Side-chain replacements in a minibinder against a SpoVG family protein

The binder covers a surface of β-strands and adjoining loops, where hydrophobic and basic side chains lie close together, on a SpoVG family protein from a Clostridia bacterium. All structures here are modeled, and every effect on binding is a prediction drawn from them, not a measurement.

Target sequence, possibly one domain of the protein: MQIEVIKLNKVDHQRIKGLATIKVENFGKIAGIRVIQGDNNLYCVPPNQSYKEDGLRRWMNIITFEQSLWRKIQEKILKRYKEIIGDERERAG

Starting binder, 92 residues: MKKFKYKFYINGKEVEIENLLDKGEFVLIYKEPEKKVKEKLKKLDKSIIEKIIPVDEDWTLVILDKSKLSREEILKILDEYPPSSPFIEPEN

Structure prediction before any mutation:
């Protein structure tokens, strides 16, 4: 299964660092994957959607990936993010 | 006291937002351009909005000034103006 990061926008925030869109070959595109700064590491969160159930508002992941696939997706997104911030540091320097 | 339960994910774990309302920065993520988000939120007092961050033409983040809002007011905002995703930054 081929995964491509087709869009990654930086976010000017201490904890939310970016929003990514991936393309999954023969499936489609998934937008709204967040890049989050944890205490010691960066990680990703799948996209959410709001809905009402029995009069209560909830948020659920739009999609839940199998753990091994999710790890690969996160690695690709974080590699792209680190390339972007690395390029910016070289330009500024 | 509460009628609303909100669930979201932090570090891949499902949490009830009500337990986090007093903690961390509260970020509302909308899959809408800045202009539409500002129009959606125009009835809110501008002083309670700390920052609006346009990410691109499709995404906008809104940071609320929690010091000016009660828990009930935050929950009402989330229900009346539901973001695509809420995010509460956990405290250290």
């Amino acid at each position: 299964m081929q995964i491509e990061v087709i869009k990654l926008n930086k976010v000017d925030h201490q904890r939310i660092k970016g929003l990514a869109t991936i393309k999954v070959e023969n499936f489609g595109k998934i937008a709204g994957i967040r890049v989050i700064q944890g205490d010691n590491n960066l990680y990703c969160v799948p996209p959410n959607q709001s809905y009402k159930e029995d009069g209560l508002r909830r948020w659920m992941n739009i999609i839940t990936f199998e753990q091994s696939l999710w790890r690969k997706i996160q690695e690709k997104i974080l590699k792209r993010y680190k390339e972007i911030i690395g390029d910016e540091r070289e330009r500024a320097g | 006291m509460k009628k609303f339960k909100y669930k979201f994910y932090i570090n891949g774990k499902e949490v009830e937002i009500e337990n986090l309302l007093d903690k961390g920065e509260f970020v509302l993520i909308y899959k809408e351009p800045e202009k539409k988000v500002k129009e959606k939120l125009k009835k809110l007092d501008k002083s309670i909005i700390e920052k609006i961050i346009p990410v691109d033409e499709d995404w906008t983040l809104v940071i609320l000034d929690k010091s000016k809002l009660s828990r009930e007011e935050i929950l009402k905002i989330l229900d009346e103006y539901p973001p695509s995703s809420p995010f509460i930054e956990p405290e250290n």

Each design is made from and compared with the incumbent, the best design so far, and its replacements carry forward only if it takes over that role. Target residues are identified as such; all others belong to the binder.

Design 1. Asp79→Glu, Ser84→Thr, Ser85→Glu and Glu89→Ile alter the C-terminal region. Asp79 forms salt bridges with target Lys52 and Arg57, Ser84 grazes the surface, Ser85 hydrogen-bonds to target Asn48, and Glu89 pairs with target Arg15. Predicted binding is weaker, and no reliable arrangement of the complex emerges. Isoleucine cannot keep a salt bridge, which may contribute, although no replacement is tested alone.

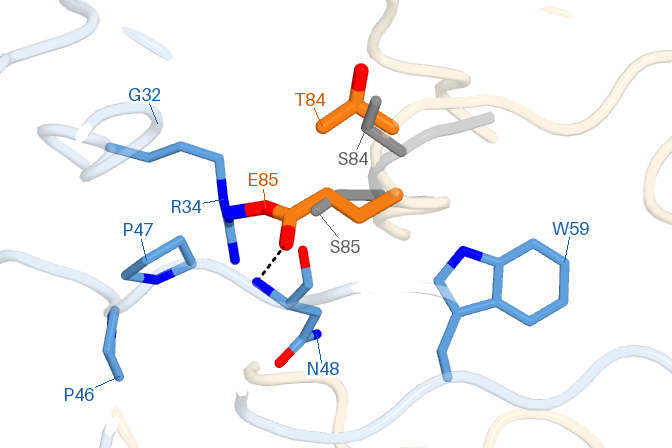
Ser85→Glu and Ser84→Thr near target Arg34, Asn48 and Trp59, with old side chains gray, new ones orange and target residues blue. Dashes in these pictures mark polar contacts in a single prediction; the description keeps to bonds found in a majority of the models.

Design 2. Glu25→Gln, Lys51→Arg, Ser85→Ala and Pro90→Glu are combined. Glu25 hydrogen-bonds to target His13 and Ser85 to target Asn48, while the other two have no lasting contact. The result is weaker predicted binding, with the binder's placement uncertain. Loss of the serine hydroxyl or the glutamate charge could be responsible.

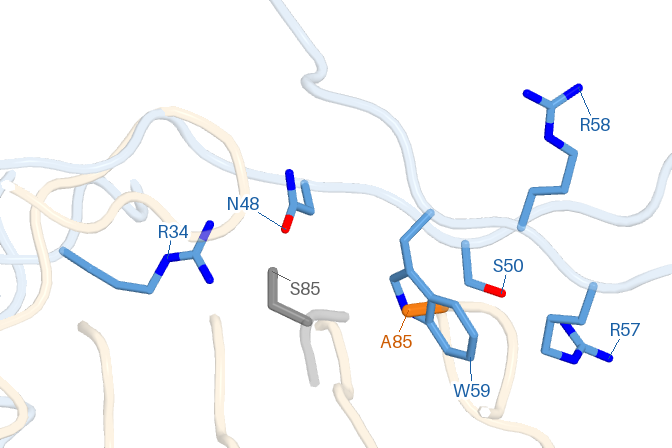
Ser85→Ala, overlaid on the earlier pose, near target Arg34, Asn48 and Trp59.

Design 3. The replacements are Val55→His, Asp79→Trp and Pro83→Ile. Val55 rests against target Asn9, Val11 and Leu19, Asp79 pairs with target Lys52 and Arg57, and Pro83 lies on target Trp59. Predicted binding weakens, and the model settles on no pose. Plausibly, histidine is too large and polar for the valine's site, and the basic target pair misses its acidic partner.

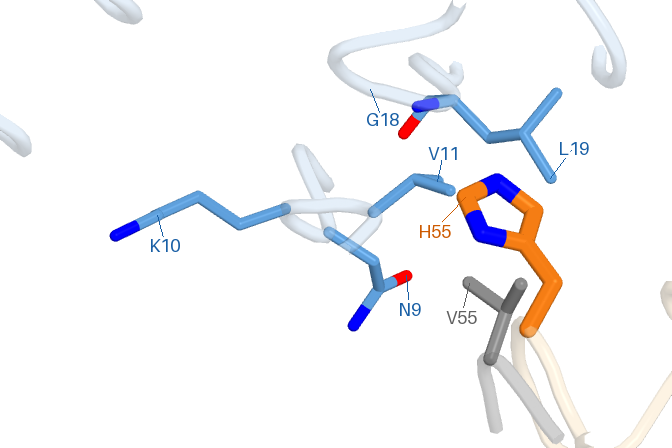
Val55→His, overlaid on the earlier pose, near target Asn9, Val11 and Leu19.

Design 4. Tyr6→Ile changes a first-strand residue lying against target Arg57 and Trp59, and Ser85→Leu changes the hydrogen-bond partner of target Asn48. Binding is predicted to be weaker, and the new contacts cannot be assigned. A flat aromatic ring may suit arginine and tryptophan neighbors better than a branched chain does, though the lost serine could also matter.

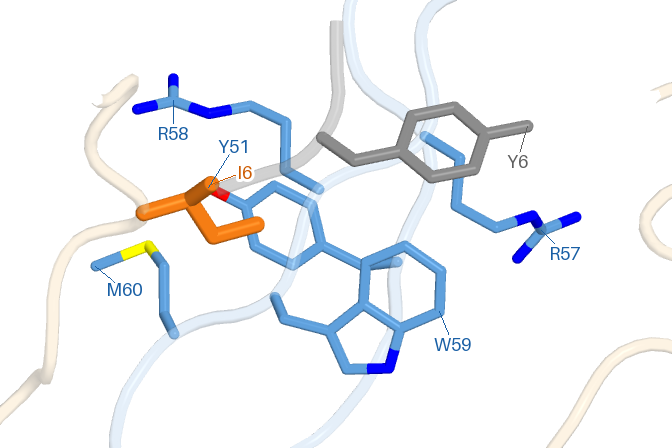
Tyr6→Ile, overlaid on the earlier pose, near target Arg57, Arg58 and Trp59.

Design 5. Leu61→Tyr and Phe87→His replace two residues that touch target Ile16; Phe87 also meets target Arg15 and Ile36. Predicted binding is weaker, without a dependable model of the complex. Both replacements bring polar groups toward a hydrophobic patch, where burying them is likely to be costly.

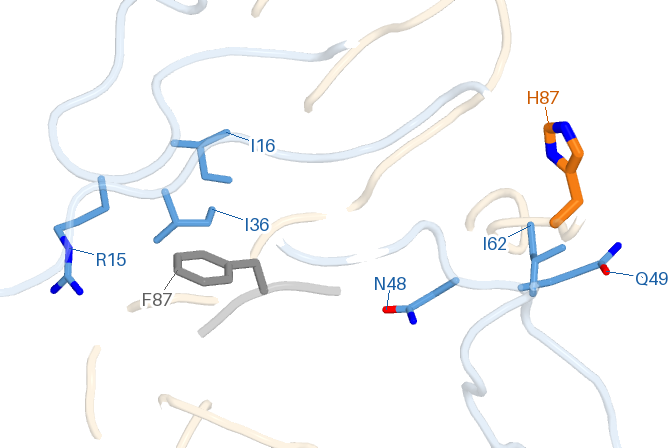
Phe87→His, overlaid on the earlier pose, near target Arg15, Ile16 and Ile36.

Design 6. Lys7→Arg and Phe8→Ile in the first strand accompany Ser85→Ala. Lys7 shares a backbone hydrogen bond with target Trp59, Phe8 brushes the same residue, and Ser85 bonds to target Asn48. The combination gives weaker predicted binding and an unresolved pose. Every design that replaces Ser85 has lost ground, suggesting a role for its hydroxyl, but each also carries other changes.

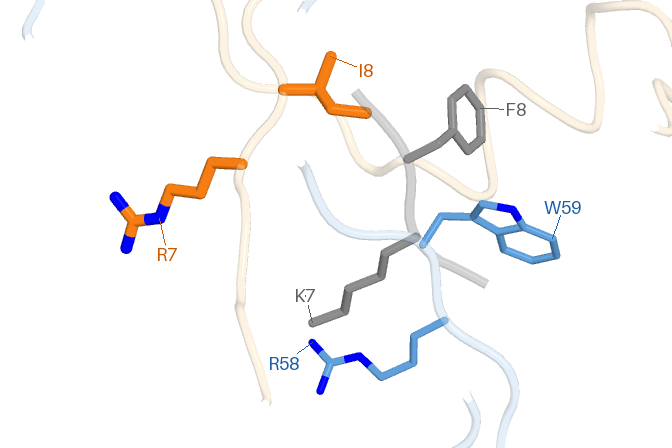
Lys7→Arg and Phe8→Ile, overlaid on the earlier pose, near target Arg58 and Trp59.

Design 7. Lys7→Pro, Lys31→Gln, Asp56→Glu and Lys66→Leu are made together. Lys7 bonds to the backbone of target Trp59, Asp56 pairs with target Lys7 and touches target Asn9, and the other lysines have no persistent contact. Predicted binding is stronger, and this design becomes the incumbent. Glu56 keeps the salt bridge and adds a hydrogen bond to target Asn9, perhaps through its longer reach. Pro7 only grazes target Met60, Gln31 grazes target Ala31, and Leu66 stays uninvolved. The binder repositions, bringing Ile53 onto target Val11 and Leu61 onto target Leu19, while Asp79 loses its salt bridge to target Lys52. Removing three lysines may also help against a basic surface, but the credit cannot be divided.

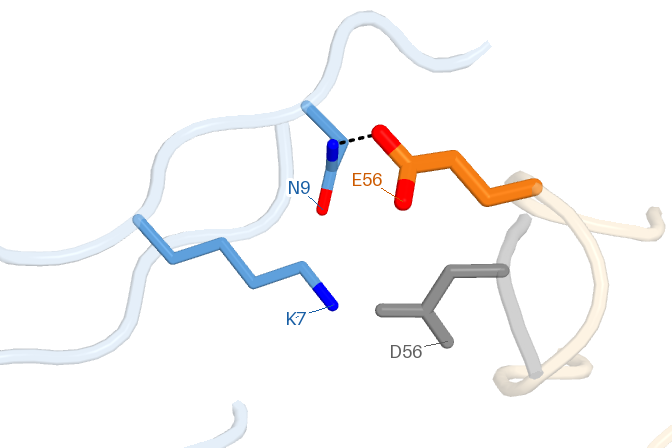
Asp56→Glu beside target Lys7 and Asn9.

Design 8. Tyr6→His and Val27→Gln act on separate patches: Tyr6 now lies against target Arg58, and Val27 against target Ile16 and Arg34. Predicted binding is much weaker, and the binder cannot be placed with confidence. Glutamine probably suits the hydrophobic contact poorly, and histidine, like isoleucine earlier, lacks tyrosine's broad face.

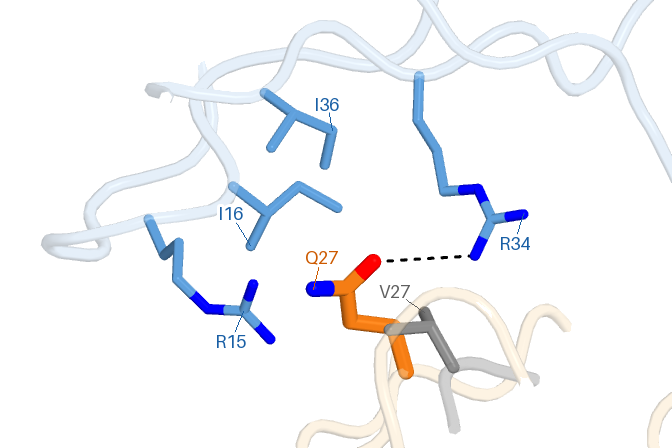
Val27→Gln near target Arg15, Ile16, Arg34 and Ile36.

Design 9. Glu25→Tyr, Pro83→Leu and Pro90→Thr all fall in loops. Glu25 forms a salt bridge with target Arg15, Pro83 rests on target Trp59, and Pro90 skims target Phe27 and Gly28. Much weaker binding is predicted, with no trustworthy pose. Tyrosine cannot supply the charge, and losing two prolines may loosen the C-terminal loop.

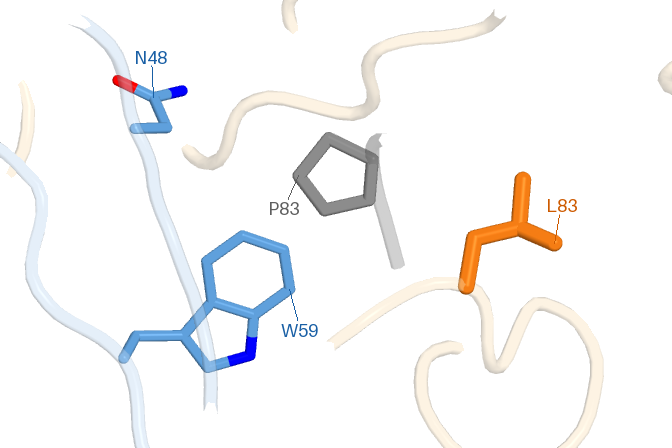
Pro83→Leu, overlaid on the earlier pose, near target Asn48 and Trp59.

Design 10. Pro7→Ala replaces a residue in light contact with target Met60, and Leu61→Ser one that sits against target Val11 and Leu19. Predicted binding becomes much weaker, leaving the interface undefined. Serine is probably too small and polar to cover these aliphatic side chains, and proline's backbone restraint may be missed as well.

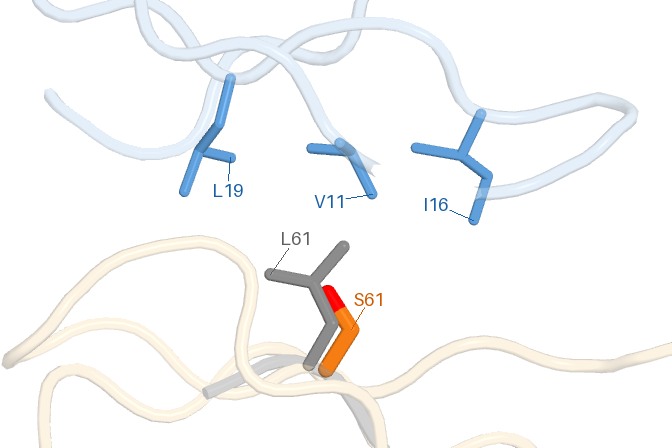
Leu61→Ser, overlaid on the earlier pose, near target Val11, Ile16 and Leu19.

Design 11. Val55→Phe and Leu61→Val alter side-chain sizes where Val55 meets target Asn9 and Leu61 meets target Val11 and Leu19. Predicted binding is weaker, and the modeled complex is unreliable. Both new residues are hydrophobic, so shape seems to matter: phenylalanine may crowd its site while valine falls short.

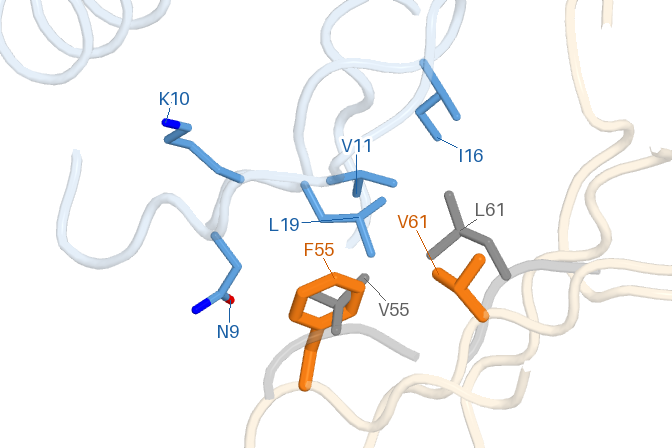
Val55→Phe and Leu61→Val near target Asn9, Val11, Ile16 and Leu19.

Design 12. Phe26→Ile is paired with Leu61→Arg. Phe26 lightly touches target Asn48, and Leu61 covers target Val11 and Leu19. The prediction is for much weaker binding, with no settled pose. Arginine would put a positive charge on a hydrophobic patch near target Arg34. Tyrosine, serine, valine and arginine at position 61 all accompany losses, which points to a need for leucine's size and nonpolar character.

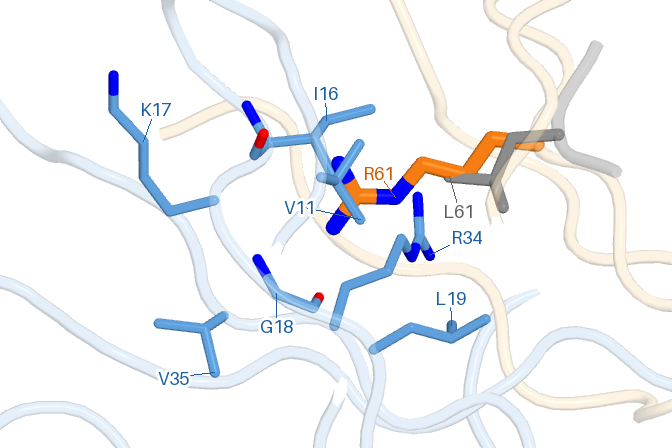
Leu61→Arg, overlaid on the earlier pose, near target Val11, Ile16, Leu19 and Arg34.

Design 13. Pro7→Ile, Val55→Leu and Pro86→His are introduced. Pro7 grazes target Met60, Val55 contacts target Asn9, and Pro86 lies against target Pro47 and Gln49 while bonding to the backbone of target Ala31. Predicted binding is much weaker, and no contacts can be read reliably. Position 55 may have little spare room, since every larger residue tried there accompanies a loss; the two prolines may also hold useful backbone shapes.

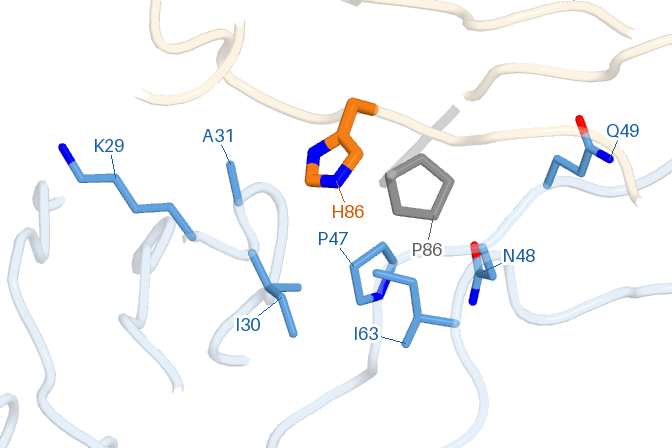
Pro86→His near target Ala31, Pro47 and Gln49.

Design 14. Leu20→Met changes a residue with no regular target contact, and Val27→Ile one that touches target Ile16 and Arg34. Predicted binding is weaker. Ile27 keeps only target Ile16, and Met20 remains off the interface. As the binder moves, Asn19 gains a hydrogen bond to target Arg34 and Leu21 reaches target Arg15, but Ile29 leaves target Gly32 and Ile88 leaves target Lys29. Even one extra methyl group at position 27 may disturb the fit, although methionine could act indirectly.

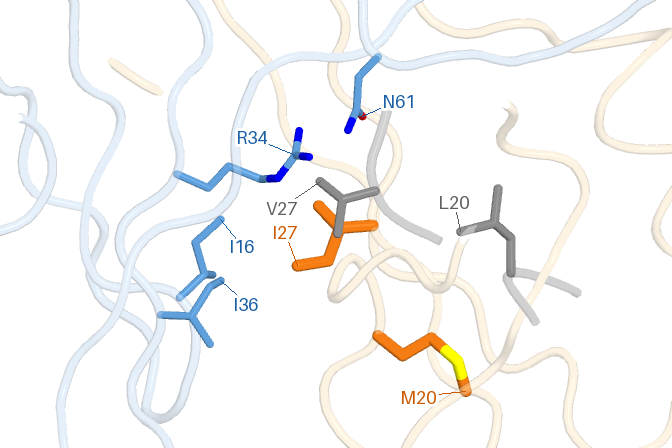
Val27→Ile and Leu20→Met, with target Ile16, Arg34, Ile36 and Asn61.

Design 15. Gln31→Phe and Leu78→Trp install aromatic rings. Gln31 has marginal contact with target Ala31, and Leu78, in the second helix, leans on target Trp59. Binding is predicted to be much weaker, and the pose is left in doubt. The space beside the target tryptophan may not admit a second indole ring.

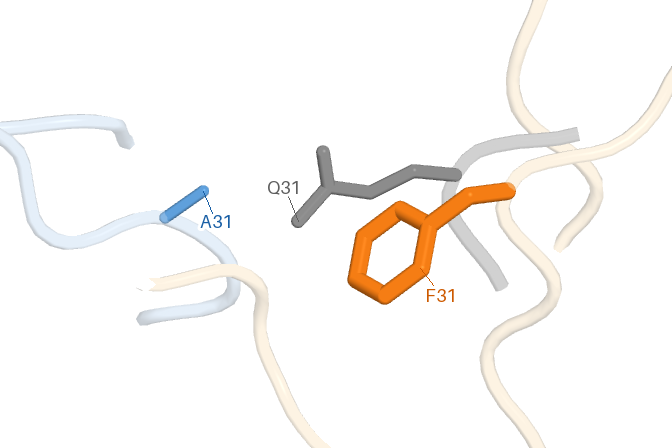
Gln31→Phe beside target Ala31.

Design 16. The replacements are Gly12→Asn, Glu50→Ala, Leu78→Ala and Glu91→Gly. Leu78 contacts target Trp59, Glu91 brushes target Lys23 and Lys29, and the others make no consistent contact. Weaker predicted binding follows, with no credible placement of the binder. Alongside the tryptophan variant, this suggests that position 78 suits a medium-sized hydrophobic residue, though neither design isolates it.

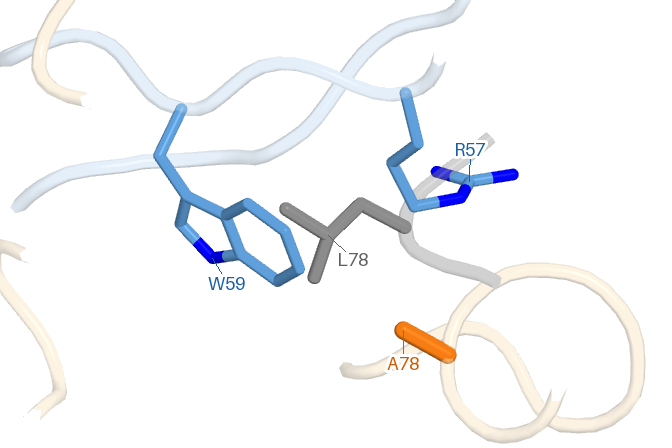
Leu78→Ala near target Arg57 and Trp59.

Design 17. Asn19→Val, Ile63→Val and Tyr81→Ile are combined. Only Ile63 has stable target contacts, with His13 and Ile16. Predicted binding is stronger, making this the incumbent. Ile81 now lies against target Trp59, and its backbone hydrogen-bonds to target Arg57. Val63 merely grazes target His13, and Val19 makes no lasting contact. The binder resettles, with Tyr9 reaching target Arg58 and Ser85 bonding to target Gln49, while Ile29 and Ile53 lose contact with target Gly32 and Val11, respectively. Added nonpolar cover for the target tryptophan is a plausible but unisolated cause.

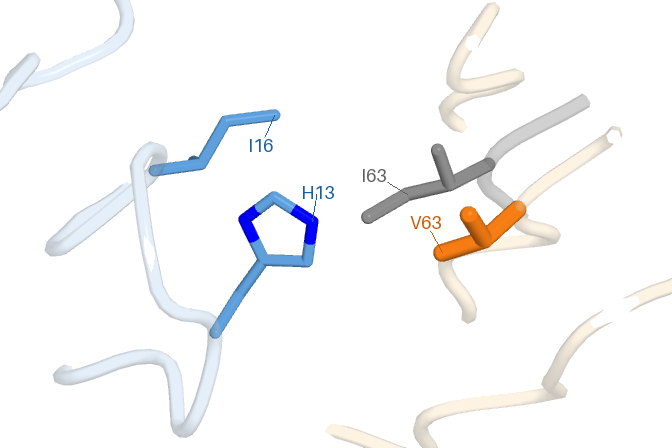
Ile63→Val beside target His13 and Ile16.

Design 18. Asp22→Glu, Val27→Ile, Ile81→Phe and Phe87→Glu all change interface residues. Asp22 pairs with target Arg15, Val27 touches target Ile16, and Ile81 meets target Arg57 and Trp59. Phe87 nestles among target Ala31, Gly32, Pro47, Gln49 and Ile62. Predicted binding is much weaker, and no convincing complex forms in the model. A carboxylate in that largely nonpolar site is a likely penalty, and position 81 may prefer isoleucine to either aromatic ring.

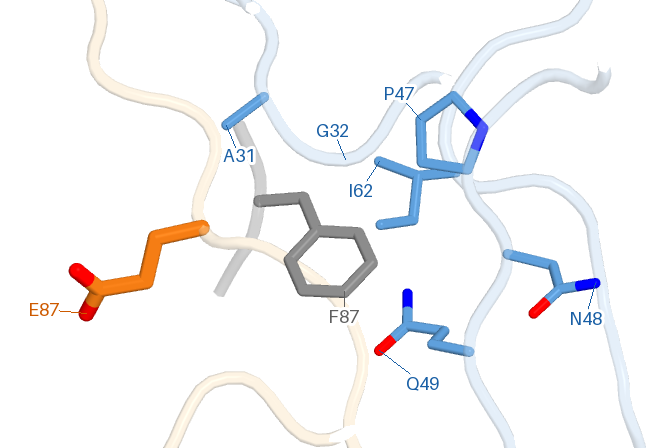
Phe87→Glu among target Ala31, Gly32, Pro47, Gln49 and Ile62.

Design 19. Phe8→His changes a residue lying against target Trp59 and Met60, and Ile17→Lys one without sustained target contact. Predicted binding is much stronger, and both replacements are kept. His8 retains the contacts of phenylalanine and adds a hydrogen bond to target Asn61, while Lys17 stays off the interface. Phe4 and Pro7 close in on target Trp59, with Pro7 bonding to its backbone. Phe26 leaves that tryptophan, and hydrogen bonds from Glu25 to target His13 and from the Asp79 backbone to target Arg57 disappear. Histidine probably fits because it offers both a flat ring and polar nitrogens, unlike the isoleucine tried earlier, but Lys17 may contribute too.

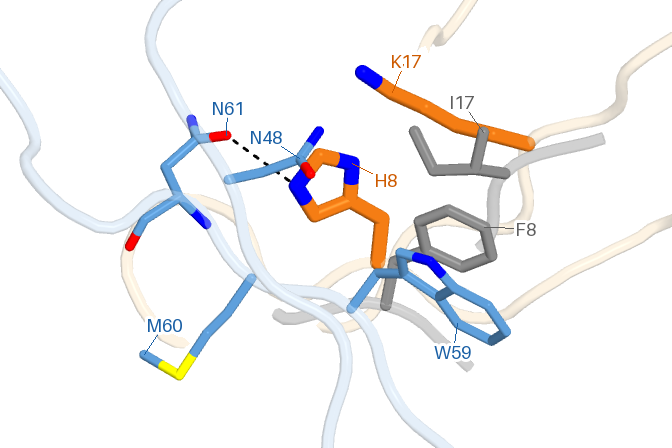
Phe8→His and Ile17→Lys, with the old binder overlaid on the new pose, shown with target Trp59, Met60 and Asn61.

Design 19 is the best overall, with a confidently modeled interface and much stronger predicted binding than the starting binder. It carries Lys7→Pro, Phe8→His, Ile17→Lys, Asn19→Val, Lys31→Gln, Asp56→Glu, Ile63→Val, Lys66→Leu and Tyr81→Ile.

Final binder: MKKFKYPHYINGKEVEKEVLLDKGEFVLIYQEPEKKVKEKLKKLDKSIIEKIIPVEEDWTLVVLDLSKLSREEILKILDEIPPSSPFIEPEN

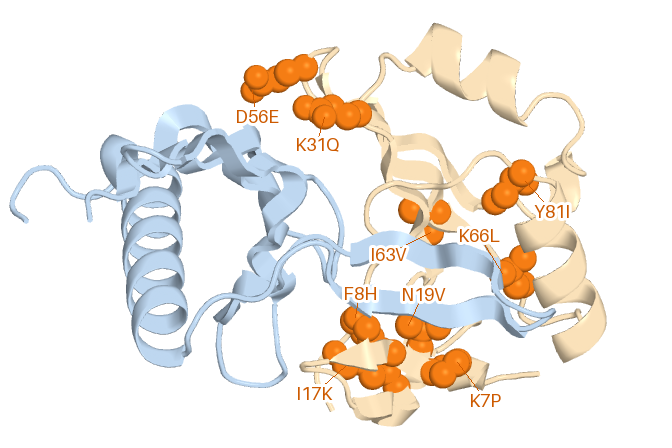
The final complex, with the target pale blue, the binder pale orange and side chains that differ from the start as orange spheres.

The predictions favor a binder that surrounds target Trp59 with rings and medium-sized aliphatic side chains, here Phe4, Tyr6, Pro7, His8 and Leu78, and pairs with its backbone through Pro7 and Tyr9. At position 8 they favor a ring that can also hydrogen-bond to target Asn61, and at position 81 isoleucine. The patch around target Val11, Ile16 and Leu19 appears to want closely fitted nonpolar residues: valine at 27 and 55, leucine at 61, and support from Ile29 and binder Trp59. Acidic residues answer the surrounding positive charges, with Glu56 and Asp58 facing target Lys7, Glu14 facing target Arg58, and Asp79 facing target Lys52 and Arg57.

Because every design changes several residues, the cautions for single positions remain inferences. The predictions disfavor polar or charged side chains at 27, 61 and 87, larger ones at 27 and 55, a change of size at 61 or 78, and the loss of Tyr6, Ser85 or the prolines at 7, 83 and 86.